The target is a Bro-N domain-containing protein from Acinetobacter.

Target sequence: MKISIFIFDGHDIRIALNDEGEPIFCLADVCSVLEIRNANPSRFNLVVDGVYVLLSATNGGTQELNFITEENLHRILLRSRKPKSRSFQDWAAKEALPAIRKIGGAA

Starting nanobody (VHH), numbered sequentially along the chain: QWQLVESGGGLVQAGGSLRLSCTASGFTVSDVLMGWYRQTAGNEREWVAFIRVSGRTTYADSVKGRFTISRDNAKNTVYLQMNSLKPEDTAVYYCAAYNIEAPHMSWGQGTPVTVSS

Folding the sequences together gives this model.
């Protein structure tokens, strides 16, 4: 899976497409935007089948990164009281989805 | 401690088939996300396939339609059936298990696969 970097409100958001063409979002980047300190996926009551582990180069070398489906993202946002939750959700649906499909799609 | 042991690698002609096995201990393969990765010298590990708790499978574009991941819960084993092999499939193949509670990927030691033309 190829990781693409998007910008939301000055934050880098890593997004990829799974093999069914659905977007998956870097959990650590989502947590950074929402100012959530602990990005451990076990704390969000996520659906395990909606978690993807990608190996990516980062500042500290190759790391295991958790990527989450839209369903799991919704689970986080539903419980979030953070001020950017709605704008992030809107940005993801209106800007990130069309852009990642254009990059990953054949047209 | 979670342990994974791969087997079934070897030398095969292009167009041939191999079945890799990964036997797990310390956990149950049907309770976690299981997968296969591969690595060539000088490159990062590349994802190949996942089998999820539900049994749903996903594949990298480069192997889709040629490789099949499956599991046998009675043997606590995950398989990768590799058909229509190409020289570009030559790699060390690693079994992986995701412990969401840690969180941490557990890896096997790898099984080498060579596909000759």
């Amino acid at each position: 899976m190829k990781i693409s970097i998007f910008i939301f409100d000055g934050h880098d958001i890593r997004i990829a497409l799974n093999d069914e063409g659905e977007p998956i979002f870097c959990l650590a980047d989502v947590c950074s935007v929402l100012e959530i300190r602990n990005a451990n996926p076990s704390r969000f009551n996520l659906v395990v089948d909606g978690v993807y582990v990608l190996l990516s180069a980062t500042n500290g070398g190759t790391q295991e990164l958790n990527f989450i489906t839209e369903e799991n993202l919704h689970r986080i946002l539903l419980r979030s009281r953070k001020p950017k939750s709605r704008s992030f959700q809107d940005w993801a649906a209106k800007e990130a989805l069309p852009a990642i499909r254009k990059i990953g799609g054949a047209a | 401690q979670w342990q994974l042991v791969e087997s079934g690698g070897g030398l095969v002609q292009a167009g041939g088939s191999l079945r890799l096995s990964c036997t797990a201990s310390g956990f149950t393969v049907s309770d976690v996300l299981m997968g296969w990765y591969r690595q060539t010298a000088g490159n990062e590990r590349e994802w190949v396939a996942f089998i999820r708790v539900s049994g749903r499978t996903t594949y990298a574009d480069s192997v889709k339609g040629r490789f099949t991941i499956s599991r046998d819960n009675a043997k606590n084993t995950v398989y990768l059936q590799m058909n229509s092999l190409k020289p570009e499939d030559t790699a060390v193949y690693y079994c992986a298990a995701y412990n969401i509670e840690a969180p941490h990927m557990s890896w096997g030691q790898g099984t080498p696969v060579t596909v000759s033309s």

All structures here are predicted, and every statement about binding rests on a computed assessment of their interfaces, not on measurement.

The first design makes Y59P in CDR2 of the starting nanobody, which has no reliably predicted position on the target and so no contacts to assign to Tyr59. It scores below the start, which remains the parent, the best design so far and the base for the next mutation. The variant cannot be placed reliably either, so contacts do not explain the drop.

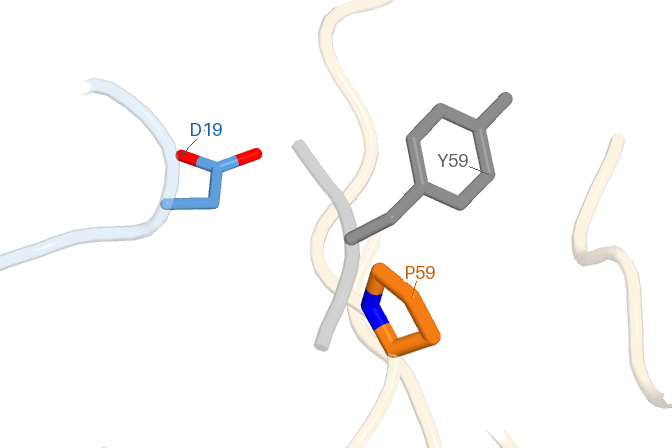
Y59P is shown with target Asp19, the old side chain in gray, the new one in orange and the target in blue. The close-ups each come from a single predicted structure, whose polar contacts are dashed; only those that persist from model to model count as bonds in the text.

T58R replaces the neighboring Thr58, whose contacts are also unknown, with a long, positively charged side chain. This design is a poorer predicted binder than the parent, and threonine stays. Its placement remains uncertain, leaving no structural explanation.

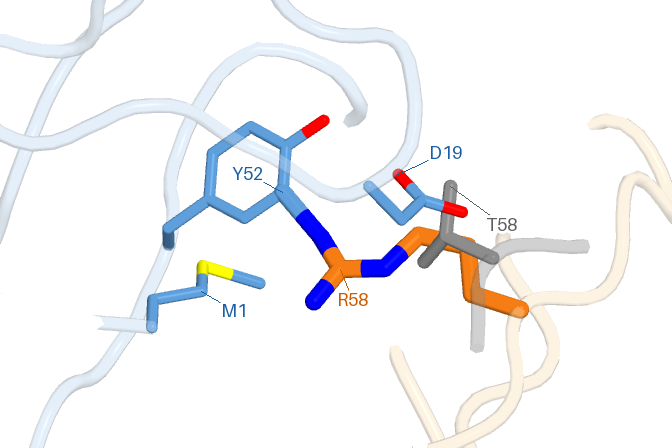
T58R is shown with target Met1, Asp19 and Tyr52.

In CDR3, I100F puts an aromatic ring in place of Ile100, which has no established partners on the target. The design scores below the parent and is set aside. The model is too uncertain to say what Phe100 touches or why it fares worse.

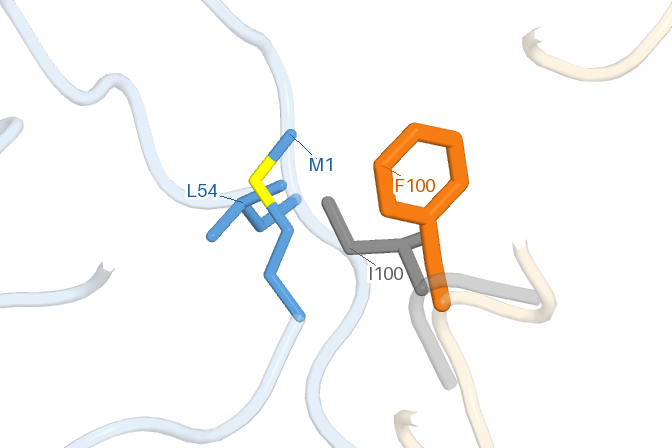
I100F is shown with target Met1 and Leu54, the old binder laid onto the new pose.

R56T shortens Arg56 in CDR2 and removes its charge, again with no known contacts to start from. The result is a poorer predicted binder, so arginine is retained. No dependable binding mode emerges to show whether length or charge is responsible.

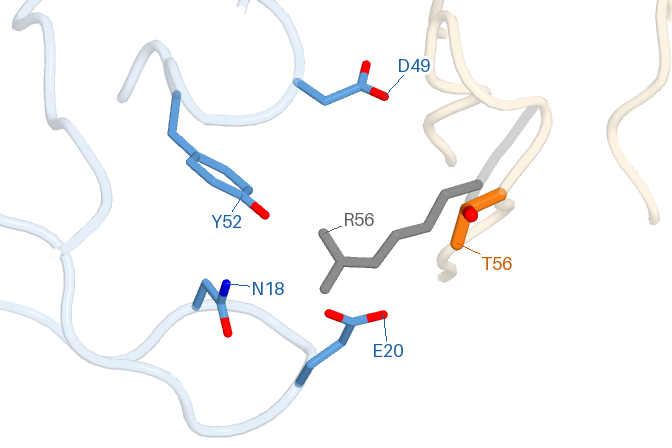
R56T is shown with target Asn18, Glu20, Asp49 and Tyr52.

P103L changes Pro103 in CDR3, whose contacts are likewise undefined, to leucine. The design scores far above the parent and replaces it. The nanobody now takes a credible position, with Leu103 resting against target Leu27, Ala39 and Pro41 and its backbone hydrogen-bonded to target Asn66. Leucine probably suits the shape of this nonpolar patch. Removing the proline ring also frees the backbone and restores an amide hydrogen, which may help the loop settle.

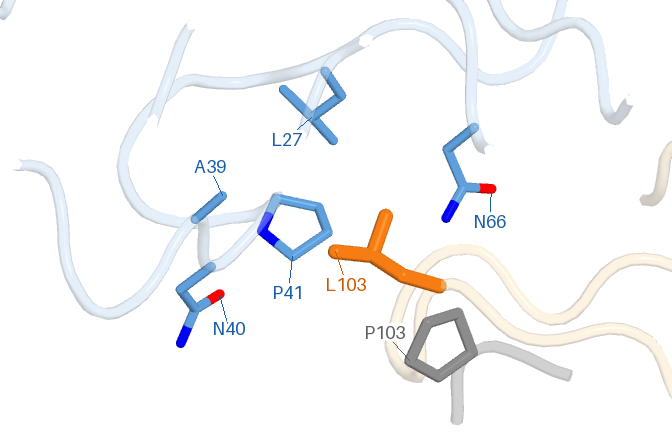
P103L is shown with target Leu27, Ala39, Asn40, Pro41 and Asn66.

Y98E alters Tyr98 in CDR3, which lies against the target's strand residues Val51, Val53 and Asn66 and hydrogen-bonds to that asparagine. This is a far poorer predicted binder, and the mutation is dropped. The complex loses its well-defined arrangement, probably because glutamate cannot cover the two valines as a ring does and brings a charge to a nonpolar surface.

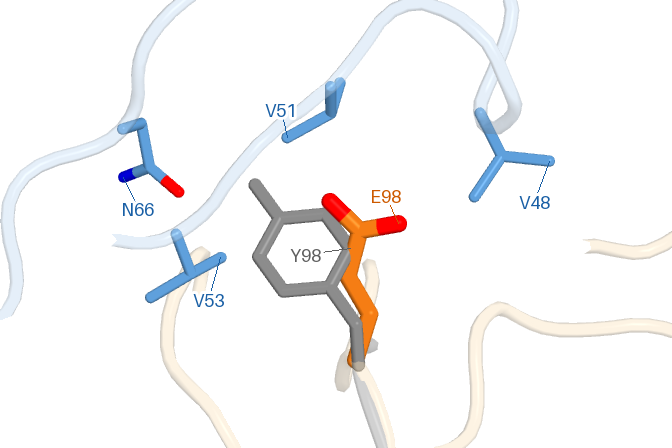
Y98E is shown with target Val48, Val51, Val53 and Asn66, the variant laid onto the earlier design's pose.

L33N puts a small polar residue in CDR1, where Leu33 only grazes target Val48 and Val51. The design scores above the parent, and L33N is carried forward with P103L. Asn33 hydrogen-bonds to the backbone of both valines. Nearby, binder Arg52 gains a salt bridge with target Asp49, while binder Val53 loses its packing and backbone hydrogen bond to that aspartate. The benefit could come from the new polar contacts or simply from removing a bulky leucine that contributes little.

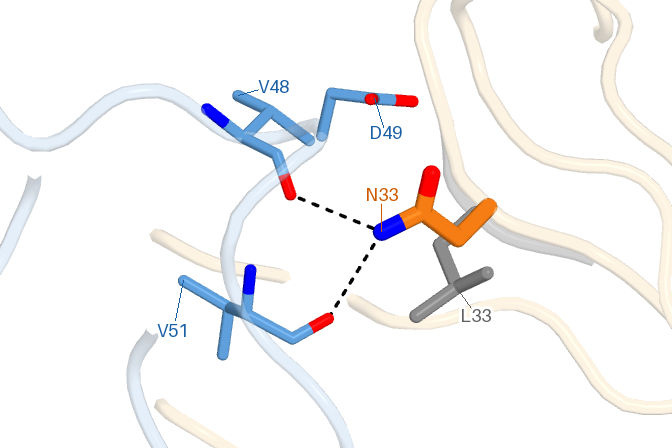
L33N is shown with target Val48, Asp49 and Val51.

Y98F removes only the hydroxyl of Tyr98, which still contacts target Val51, Val53 and Asn66 and hydrogen-bonds to the last of these. The design scores far below the parent, so tyrosine stays. Phe98 has no assignable contacts because the nanobody's placement becomes unreliable. Such a large response to a small change suggests that the hydroxyl helps anchor CDR3.

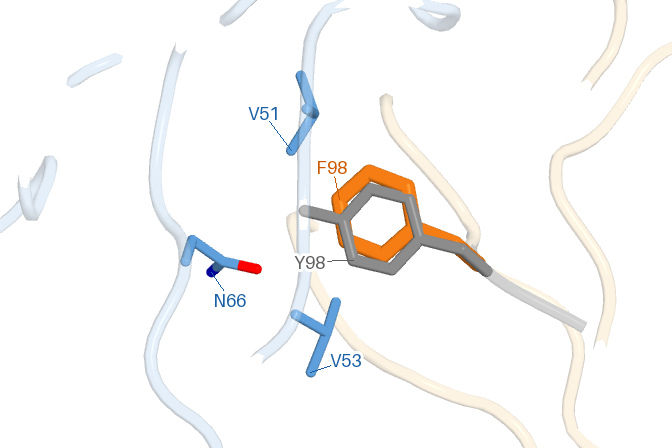
Y98F is shown with target Val51, Val53 and Asn66.

H104R exchanges His104 in CDR3, in marginal contact with target Glu64, for arginine. The design scores about level with the parent, which is kept. Arg104 is just as peripheral and forms no salt bridge with the glutamate, so having an opposite charge nearby does not appear to be enough.

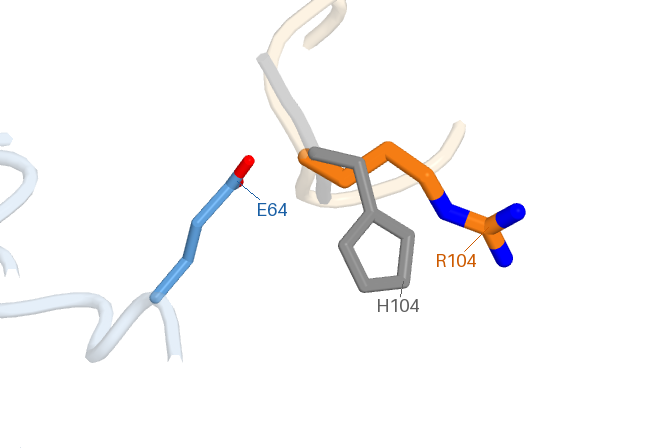
H104R is shown with target Glu64.

M105F changes Met105 in CDR3, which sits against target Val53 and Glu64 and hydrogen-bonds to Glu64 through its own backbone. The design is a better predicted binder and becomes the parent, now L33N/P103L/M105F. Phe105 keeps the same partners and the backbone bond, while binder Arg52 loses its packing against target Asp49. The contacts do not account for the gain, though a rigid ring may fill this surface better than flexible methionine.

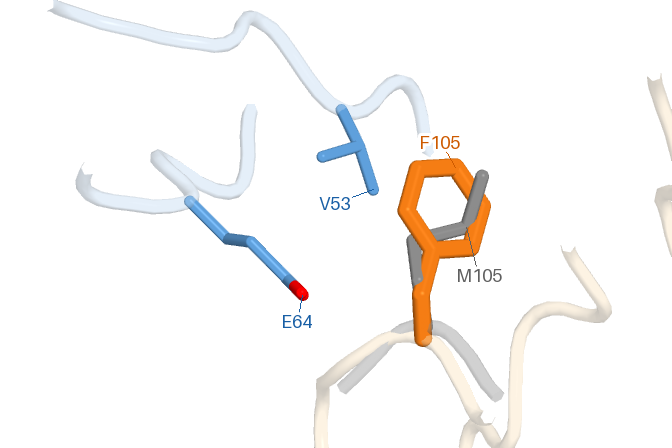
M105F is shown with target Val53 and Glu64.

D31M swaps a charge for a nonpolar side chain at Asp31 in CDR1, which just brushes target Val48. Predicted binding is essentially unchanged, and the mutation is not adopted. Met31 makes the same slight contact, suggesting that this position is too near the edge of the interface to matter much.

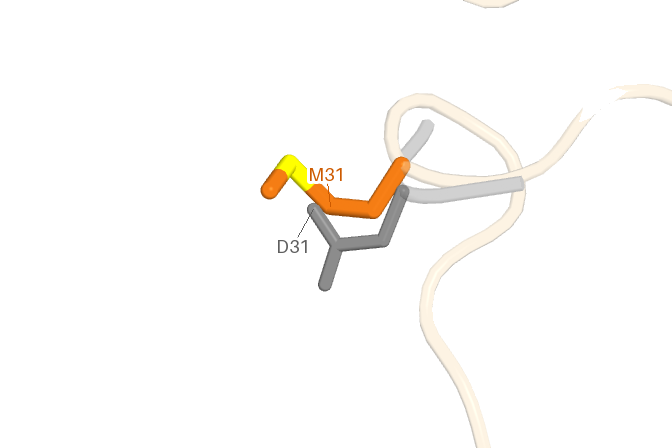
D31M is shown with no target residue close enough to be drawn.

Y98F is now made in the parent carrying Phe105, where Tyr98 has the same packing against target Val51, Val53 and Asn66 and the same hydrogen bond. The design is a far poorer predicted binder and is discarded. This time the complex can be interpreted: Phe98 keeps those packing partners but loses the hydrogen bond to target Asn66, and binder Arg52 regains its packing against target Asp49. With the ring contacts preserved, the missing bond is the likeliest cause.

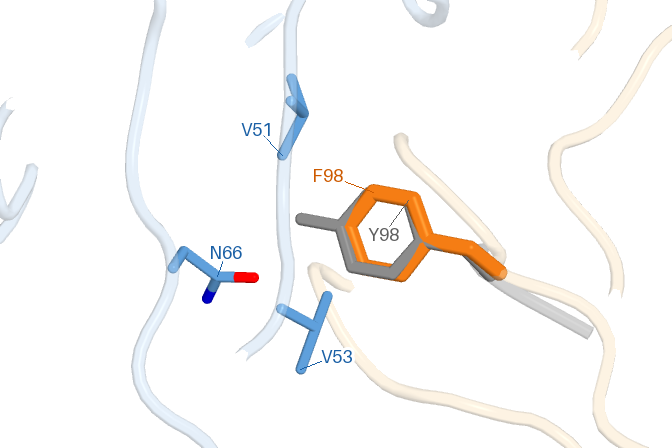
Y98F in the parent carrying Phe105 is shown with target Val51, Val53 and Asn66.

N33G removes the side chain of Asn33, which hydrogen-bonds to the backbone of target Val48 and Val51. The design scores about the same as the parent, and asparagine stays. Gly33 loses those bonds and only skims target Val48. Binder Arg52 trades its salt bridge with target Asp49 for packing, binder Val53 recovers its backbone bond to Asp49, and binder Arg45 comes against target Leu55. These shifts may compensate, or the benefit of L33N may owe more to losing leucine than to gaining hydrogen bonds.

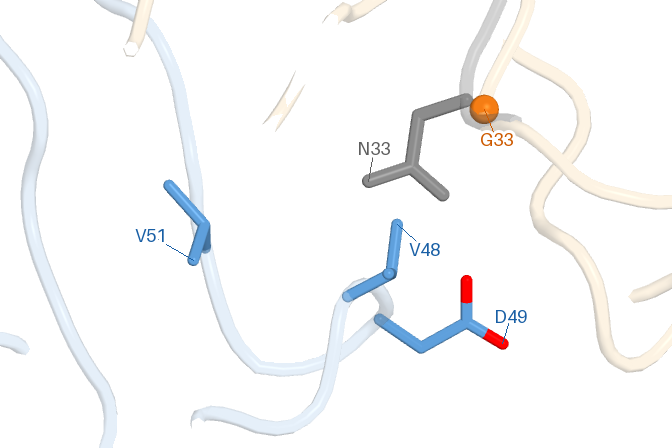
N33G is shown with target Val48, Asp49 and Val51.

R56S shortens Arg56, which in this parent forms salt bridges with target Asp19 and Glu20, lies along Glu20 and hydrogen-bonds to target Tyr52. The design scores far below the parent and is not kept. Ser56 retains only a faint contact with Glu20, apparently lacking both the reach and the charge for this acidic loop. The drop with R56T is consistent with that reading.

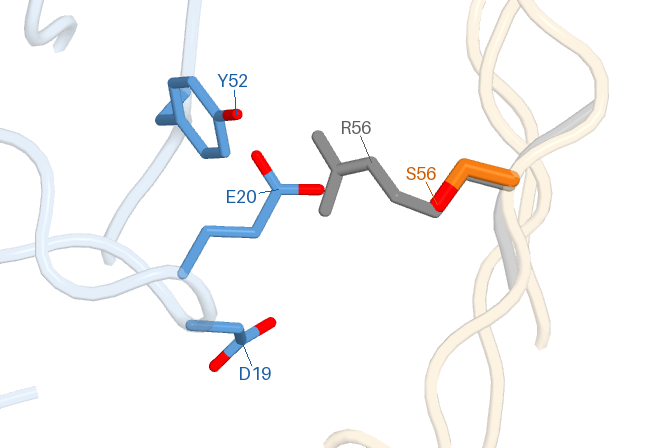
R56S is shown with target Asp19, Glu20 and Tyr52.

L103I moves the side-chain branch of Leu103, which now contacts target Leu27 and Pro41 and keeps its backbone bond to target Asn66. The result is a far poorer predicted binder, so leucine remains. The nanobody no longer has a trustworthy position on the target. Since isoleucine is similar in size and hydrophobicity, shape probably matters: a branch next to the backbone may crowd the loop or fit the patch badly.

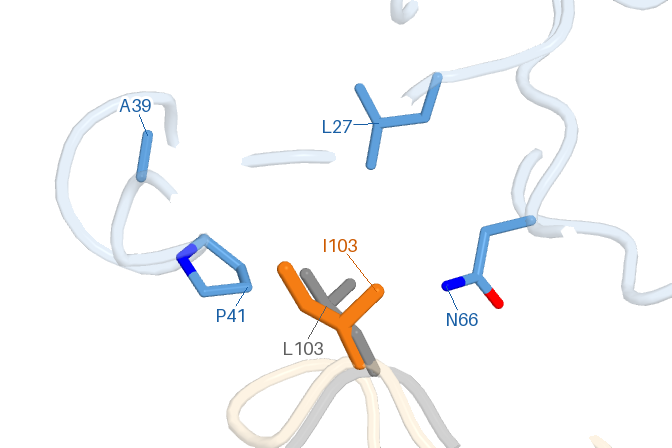
L103I is shown with target Leu27, Ala39, Pro41 and Asn66.

L103T puts a smaller, polar residue where the same leucine meets target Leu27, Pro41 and Asn66. This design also scores far below the parent, which stands. No reliable contacts can be read for Thr103, which branches like isoleucine and offers less nonpolar surface. Both residues have the amide hydrogen that proline lacks, so the gain from P103L probably depends on leucine's side chain and not merely on a freer backbone.

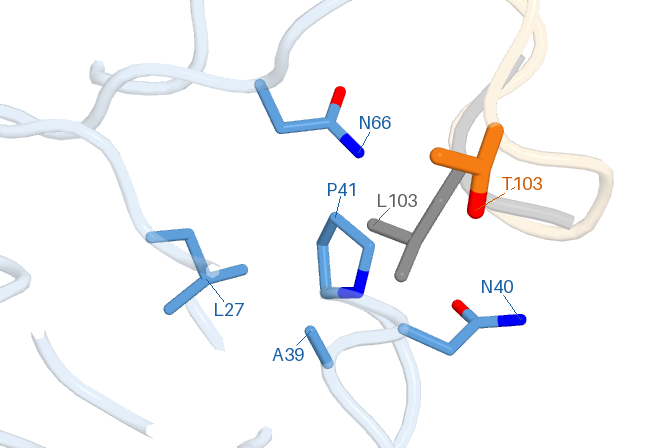
L103T is shown with target Leu27, Ala39, Asn40, Pro41 and Asn66.

The best design of the series is L33N/P103L/M105F. It is a far better predicted binder than the start, although confidence in its modelled interface is only moderate.

Its sequence: QWQLVESGGGLVQAGGSLRLSCTASGFTVSDVNMGWYRQTAGNEREWVAFIRVSGRTTYADSVKGRFTISRDNAKNTVYLQMNSLKPEDTAVYYCAAYNIEALHFSWGQGTPVTVSS

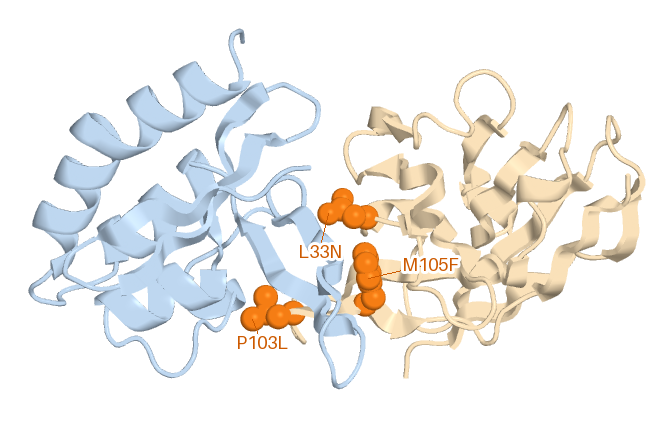
The whole final complex is shown with the target in pale blue, the binder in pale orange and the side chains that differ from the start as orange spheres.

Against this target, the predictions favor an interface carried by binder Leu103, Tyr98 and Arg56. Position 103 calls for leucine's shape against target Leu27 and Pro41. Position 98 calls for a ring over target Val51 and Val53, together with a hydroxyl for target Asn66. Position 56 calls for a long, positive side chain that reaches target Asp19 and Glu20. Smaller gains come from phenylalanine at 105, against target Val53 and Glu64, and from a residue smaller than leucine at 33, where asparagine and glycine fare about equally.

The predictions disfavor proline, isoleucine or threonine at 103, phenylalanine or glutamate at 98, and short neutral residues at 56. Y59P, T58R and I100F also lower predicted binding, though they are assessed only in a nanobody with no dependable placement. At the edge of the interface, D31M and H104R are tolerated but bring no computed benefit.